User: What chemical problem does this site on the bacterial nucleotidyl transferase AbiEii/AbiGii toxin family protein pose for an antibody Fv?

Target: MNMKTLAEKIETIIKRNIATTRMRDFYDVYILYKLYEEKINIETLKEAIKNTSRKRNSQKDMDDYDEILEDIITDEYLRQNWENYLRDNPYVGDLLFDETINVLSEILNSIYK

Starting Fv: VH: EVKLHQSGAELVNPGASVKISCKAPGYDLLELAVEWVKQRPGHGLEWIGEIYPLLGVSNYNEKFKDKATFTADTSSNTAYMQLSSLTSDDSAVYYCAKDDVLYWGQGTTVTVSS VL: DIELTQSPSSMYASLGERVTITCKASQDVKESLNWFQQKPGKSPKTLIYHADELKDGVPSRFSGSGSGQDYSLIISSLEFEDMGIYYCLQNLVNPYTFGGGTKLELK

Computed backbone of the complex, before any changes:
Amino acid sequence: MNMKTLAEKIETIIKRNIATTRMRDFYDVYILYKLYEEKINIETLKEAIKNTSRKRNSQKDMDDYDEILEDIITDEYLRQNWENYLRDNPYVGDLLFDETINVLSEILNSIYK
Amino acid sequence: EVKLHQSGAELVNPGASVKISCKAPGYDLLELAVEWVKQRPGHGLEWIGEIYPLLGVSNYNEKFKDKATFTADTSSNTAYMQLSSLTSDDSAVYYCAKDDVLYWGQGTTVTVSS
Amino acid sequence: DIELTQSPSSMYASLGERVTITCKASQDVKESLNWFQQKPGKSPKTLIYHADELKDGVPSRFSGSGSGQDYSLIISSLEFEDMGIYYCLQNLVNPYTFGGGTKLELK
């Protein structure tokens, strides 16, 4: 399990907030979480996220993840981008945008709360 | 640093098949997608497609769906691309790539004899 | 498919010169636009991702900008080691597509 990859995708989503454009990052975080679930080492992931956010100066953004995820999940433009992503990538199936946000919330709650 | 290592150059006859391997020692190559790219002089770079090995899902560029087949071996942490029914148009350098084509292998030259 | 048109197709520039290479997409790629350098006989090397983010280990003289359909790669002060071919890539929509390349040579 490469925690650096997972940490970088999570950090990128939070840092870019509603300006995020890569729906594939939402999919990849969801898939990694579902594949590994309880096997994800939260302490290792926490360290990786802290290292990435320090390097990229996104520590304040990461502290505000709750508000940022709420802004993302309610943004109509991002929801439309997700629908376009599903249309262009049929193998993703019927995965809901809300499900990807719920996974992000679960991970970050485990690290910060 | 991620270092992708591909199998060596191939000289093959028209109509044959070739299988190119891609490895990343010390890195879990198969966790997410592995991408494949073709480079031919005068035709630029073309994305062939990708495989998510742990999900068993492949996504092909329509142009290559009848030419390329992706597989992976989780026990050896290796991804493969097989090219079939080779013609001179298939002579090219082929790359594996990772992280949405942001990390590249060294390339594998395939030459189809005339 | 999204078509990427690079300009110029080739150019000569002097050491220390500011170089700008452009990439125009046939539709909005929403800043999922990346830049690579490829030297003769070598594999591509990523310089910029997400339109303007510098990949770790890439010299700070490289930068990217743009949004929507119009993107640029900028080399603030050209160095000898910067010779090669530069490509843009959109990785937003399958199939991912590349620009035709820009060959950069020293005067």

Advisor: The mostly helical site mixes opposite charges with greasy patches. The target's R22 and R24 lie near its D25 and D28, so an acid approaching the arginines also meets repulsion, while its I31, L32, L35 and Y36 offer hydrophobic surface. Numbering is sequential along each chain. All structures and binding effects here are a model's plausible guesses, not measurements.

User: Heavy-chain L32 packs against the target's K9, D28 and L32, and heavy-chain E50 pairs with its R24. Tighter or looser binding after L32Y+E50Q?

Advisor: Far looser, as predicted, so the starting design stays the template. The model cannot place this variant reliably. Crowding by tyrosine or the lost charge could be responsible.

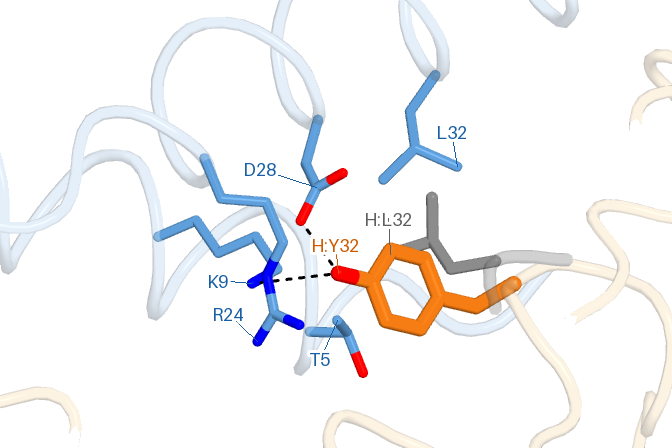
Heavy-chain L32Y, old side chain gray and new orange, with target residues including K9, D28 and L32 in blue. The close-ups each come from a single predicted structure, whose polar contacts are dashed; the description keeps to bonds found in a majority of the models.

User: Light-chain L92 grazes the target's T21. Does L92R improve recognition?

Advisor: No, predicted recognition worsens. Arginine only brushes the target's T21, N81 and N84, probably bringing in a charge without a partner.

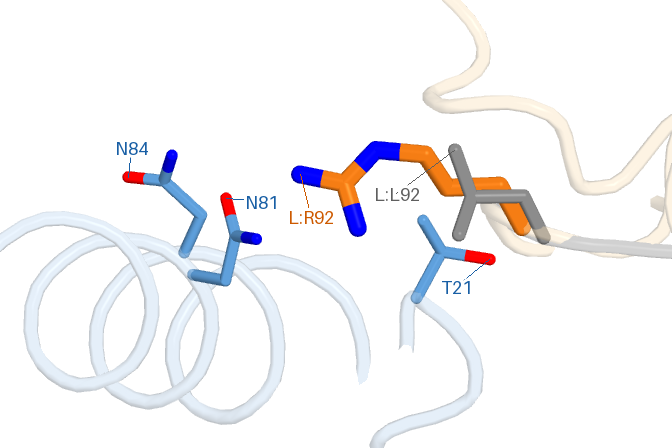
Light-chain L92R with target T21, N81 and N84.

User: Heavy-chain E31 contacts the target's M1, N2, L32 and Y36; heavy-chain V101 has no stable contact. Say what E31G+V101M does to the interaction.

Advisor: It tightens it greatly in the prediction, and this becomes the template. Glycine skims the target's L32 and Y36, while methionine makes no lasting contact. Heavy-chain D28 and D99 gain hydrogen bonds to the target's Y36 and T5, respectively. Removing glutamate may let the loop settle, though either swap could contribute.

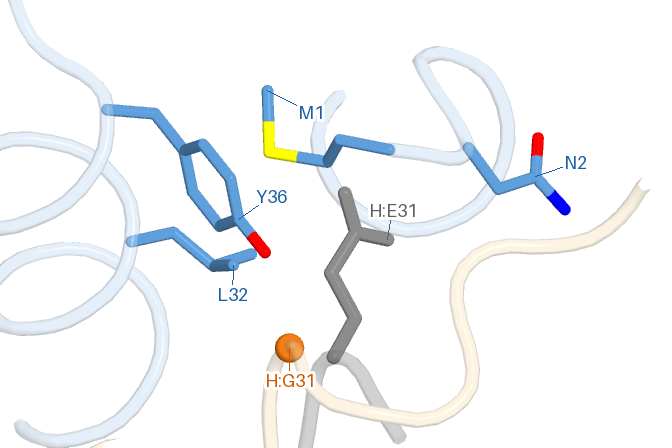
Heavy-chain E31G with target M1, N2, L32 and Y36.

User: Heavy-chain L54 rests on the target's L35 and Y36; light-chain N94 has no regular partner. Does L54E+N94L represent an improvement?

Advisor: No; predicted binding is neither better nor worse, and the template stays. Glutamate keeps the target's Y36 but loses L35, and leucine brushes its R24 and N89. The effects might cancel.

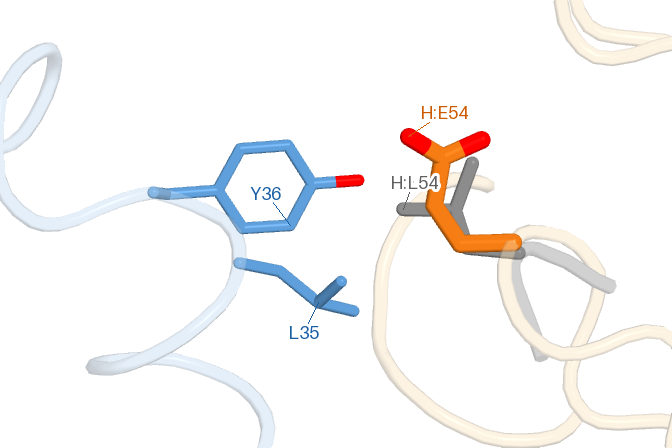
Heavy-chain L54E with target L35 and Y36.

User: Does light-chain N94L alone, at that unengaged position, push affinity up or down?

Advisor: Up, by prediction, making this the template. Leucine again just brushes the target's R24 and N89, but heavy-chain Y52 gains a hydrogen bond to R24 and light-chain Y96 one to R22, suggesting an indirect benefit. L54E therefore probably cost something, as a charge against hydrophobic surface might.

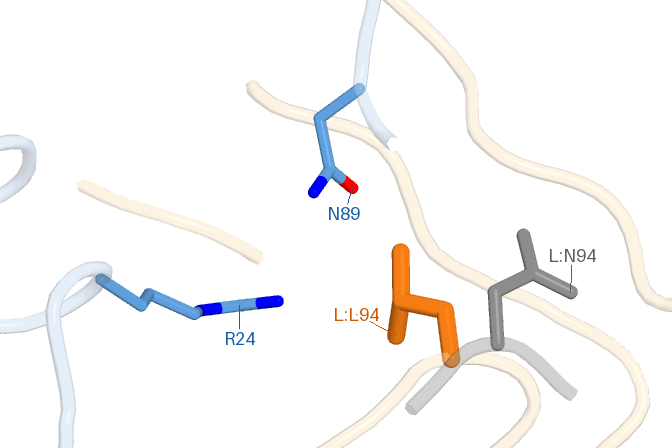
Light-chain N94L with target R24 and N89.

User: Heavy-chain Y27 packs against and hydrogen-bonds to the target's N2; heavy-chain G31 skims its L32 and Y36. Does Y27N+G31R show enhanced affinity over the template?

Advisor: No, predicted affinity is greatly diminished. Asparagine makes a backbone hydrogen bond with the target's M1, and arginine packs on its L32 and Y36, but heavy-chain D28 loses its hold on M1 and Y36. Added bulk or the missing ring may unsettle the loop.

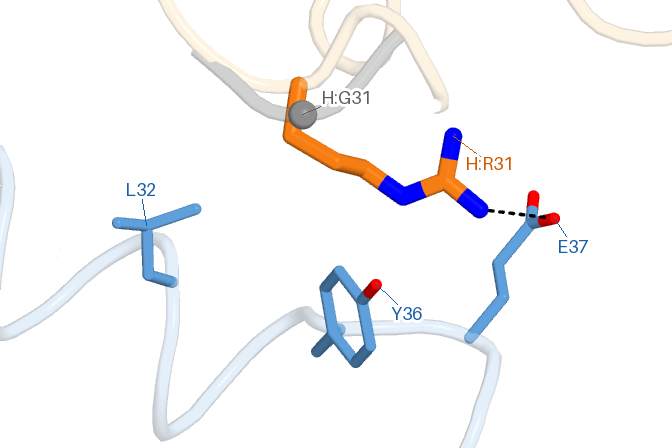
Heavy-chain G31R with target L32, Y36 and E37.

User: Light-chain K30 contacts the target's T21 and Y77, and light-chain L92 grazes its T21 and R22. Tighter or looser after K30Y+L92R?

Advisor: Neither, really, in the model, so the template stands. Tyrosine reaches the target's N81 and N84; arginine engages its N81, Y85 and N89 and pairs with D88. Heavy-chain Y52 and D99 lose contacts, however, perhaps offsetting those gains.

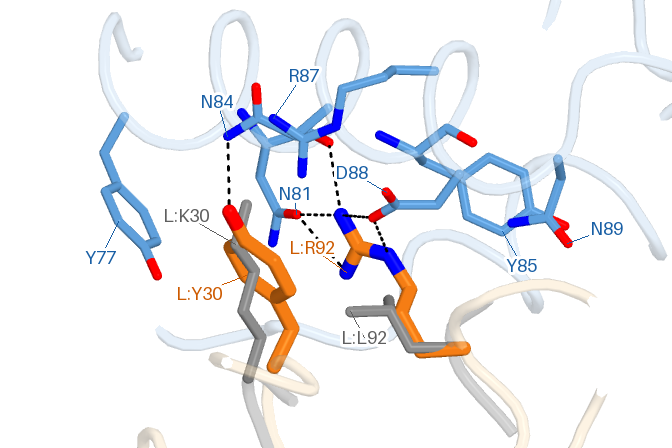
Light-chain K30Y+L92R, the old binder overlaid on the new pose, with target N81, N84, Y85 and D88.

User: Light-chain Y96 hydrogen-bonds to the target's R22 and R24, and heavy-chain G31 lightly touches its L32 and Y36. Does G31P+Y96D improve recognition?

Advisor: No, modelled recognition worsens sharply. Proline packs on the target's Y36, aspartate finds no steady partner, and heavy-chain E35 loses its salt bridge to the target's R24. Aspartate may be too short despite its suitable charge, and proline may constrain the loop.

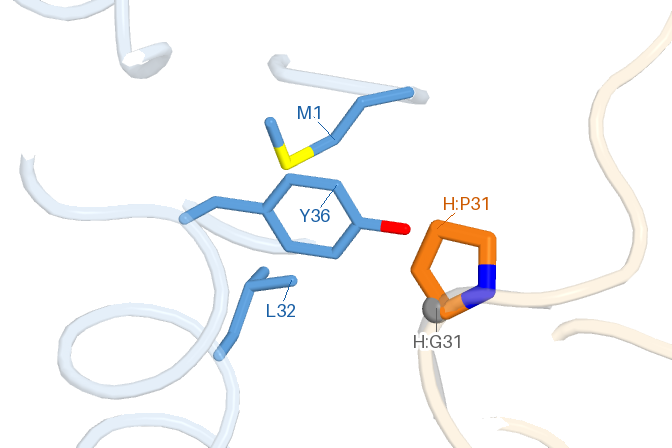
Heavy-chain G31P with target M1, L32 and Y36.

User: Light-chain L94 brushes the target's R24 and N89, while light-chain Y96 bonds to both arginines. What does L94N+Y96L do to the interaction?

Advisor: It is predicted to loosen it greatly. Asparagine keeps the faint contacts, but L96 loses touch with the target. Undoing a helpful swap and removing tyrosine's hydroxyl plausibly both count.

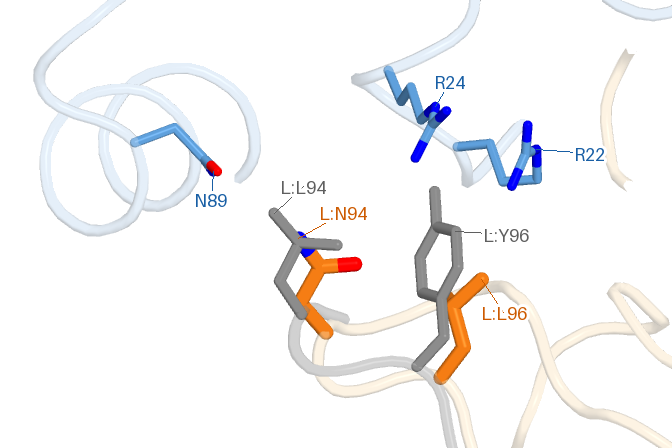
Light-chain L94N+Y96L with target R22, R24 and N89.

User: Heavy-chain D99 hydrogen-bonds to the target's N2 and T5; light-chain Y49 grazes its E8 and R56. Is D99L+Y49I an improvement?

Advisor: No, a predicted regression. Leucine makes no stable contact, and isoleucine only skims the target's R16 and R56. The lost hydrogen bonds are a likely cause, though neither swap is isolated.

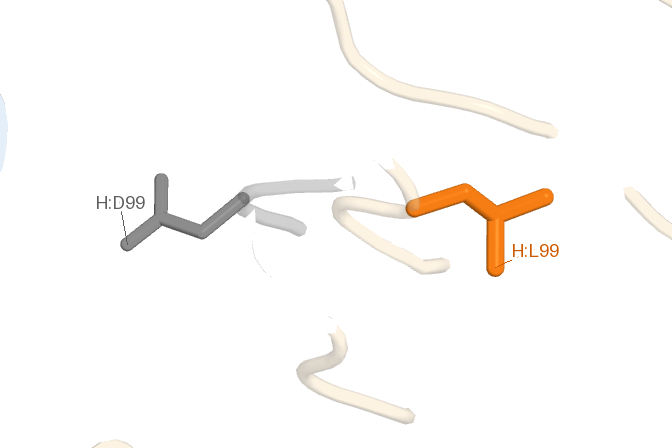
Heavy-chain D99L, the old binder overlaid on the new pose, with no target residue near enough to draw.

User: Heavy-chain D100 forms salt bridges with the target's K9 and R22, near its D25 and D28. I'd welcome your opinion on whether D100E pushes affinity up or down.

Advisor: Far down, the model predicts. Both salt bridges persist, but light-chain K30, H50 and N91 lose contacts with the target's Y77, T12 and R22, respectively. The extra methylene may disturb the neighboring fit.

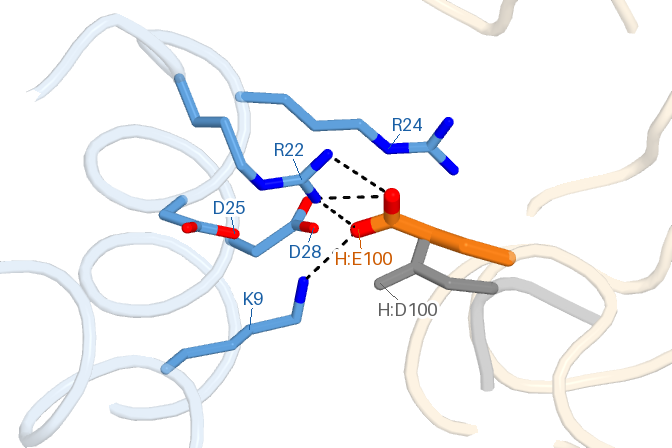
Heavy-chain D100E with target K9, R22, R24, D25 and D28.

User: Starting again from light-chain K30 against the target's T21 and Y77, and light-chain L92 near its T21 and R22, does K30Y+L92Y enhance affinity?

Advisor: No, computed affinity is much diminished. Y30 keeps only a backbone hydrogen bond to the target's T21, and Y92 skims its N84, Y85, D88 and N89. Tyrosine apparently cannot supply the compensating polar contacts that arginine made alongside K30Y.

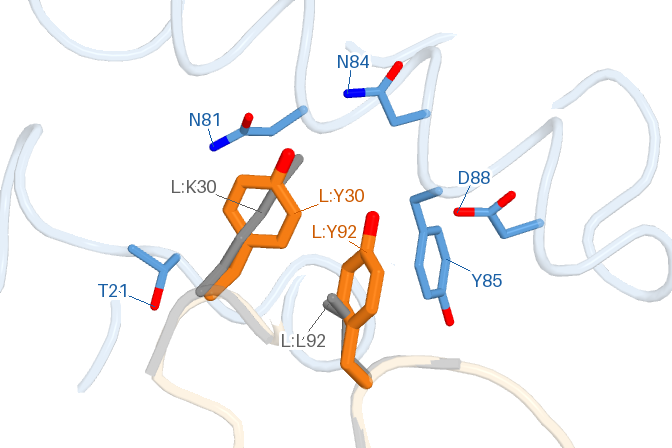
Light-chain K30Y+L92Y, the old binder overlaid on the new pose, with target T21, N84, Y85 and D88.

User: Light-chain E31 pairs with the target's R16, and light-chain Y49 grazes its E8 and R56. Tighter or looser after E31D+Y49S?

Advisor: Tighter in the prediction, and this becomes the template. Aspartate keeps the salt bridge, serine makes no steady contact, and light-chain K55 gains a salt bridge to the target's E8, though it also nears R56. Smaller side chains may allow a closer approach, but the credit cannot be divided.

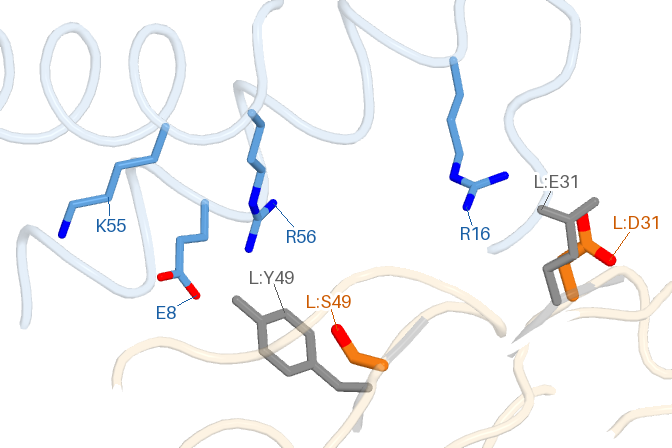
Light-chain E31D+Y49S with target E8, R16, K55 and R56.

User: Heavy-chain G31 skims the target's L32 and Y36, and light-chain L94 its R24 and N89. Does G31E+L94N improve recognition?

Advisor: No, predicted recognition worsens greatly. Glutamate contacts the target's M1, N2, L32 and Y36, but heavy-chain D28 loses its packing there. Asparagine disengages, and light-chain Y96 loses its bond to the target's R22. Glutamate may again displace a useful neighbor, compounding the loss of leucine.

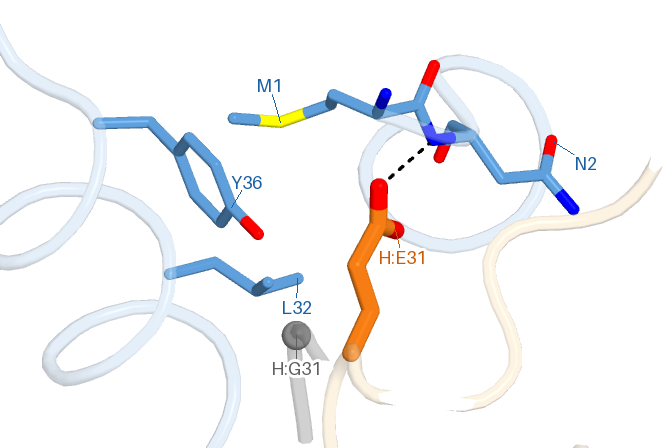
Heavy-chain G31E with target M1, N2, L32 and Y36.

User: Heavy-chain D100 still bridges the target's K9 and R22. Say what D100T does to the interaction.

Advisor: It loosens it greatly in the model. Threonine has no stable contact, so both salt bridges vanish. Together with D100E, this suggests the position needs both negative charge and short reach.

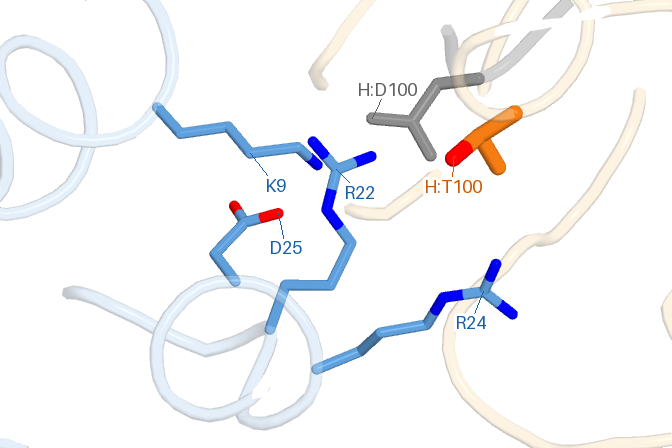
Heavy-chain D100T with target K9, R22, R24 and D25.

User: Which design is best overall, and what does this target want?

Advisor: The best carries heavy-chain E31G+V101M and light-chain E31D+Y49S+N94L. It is predicted to bind far better than the start, with a confidently modelled interface.

Final Fv: VH: EVKLHQSGAELVNPGASVKISCKAPGYDLLGLAVEWVKQRPGHGLEWIGEIYPLLGVSNYNEKFKDKATFTADTSSNTAYMQLSSLTSDDSAVYYCAKDDMLYWGQGTTVTVSS VL: DIELTQSPSSMYASLGERVTITCKASQDVKDSLNWFQQKPGKSPKTLISHADELKDGVPSRFSGSGSGQDYSLIISSLEFEDMGIYYCLQNLVLPYTFGGGTKLELK

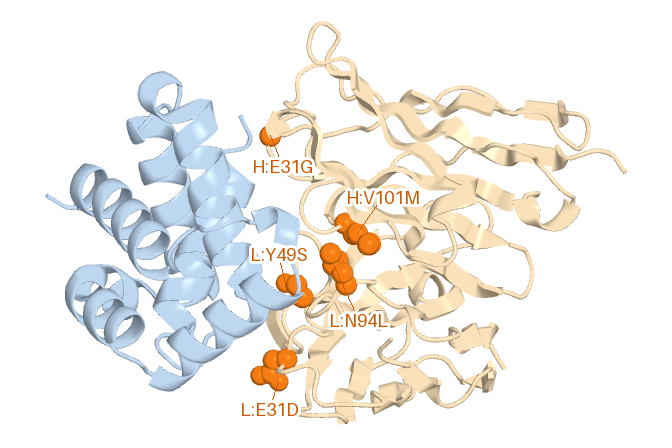
The final complex, target pale blue and binder pale orange, with side chains that differ from the start as orange spheres.

The predictions favor surrounding the target's basic residues with well-placed partners: aspartate at heavy-chain 100 for K9 and R22, heavy-chain E35 and E50 for R24, light-chain Y96 for both arginines, and light-chain D31 for R16. Heavy-chain L32, L54 and L55 cover the hydrophobic patch, heavy-chain Y52 bonds to the target's R24 and D28, and heavy-chain Y27 and D99 hold its N-terminal end.

They also favor leucine at light-chain 94 and, on evidence from paired swaps only, glycine at heavy-chain 31. They disfavor lengthening or neutralizing heavy-chain D100 and, less certainly, charging heavy-chain 54 or replacing light-chain Y96. Extra contacts appear to be worth little when they cost a neighbor its own.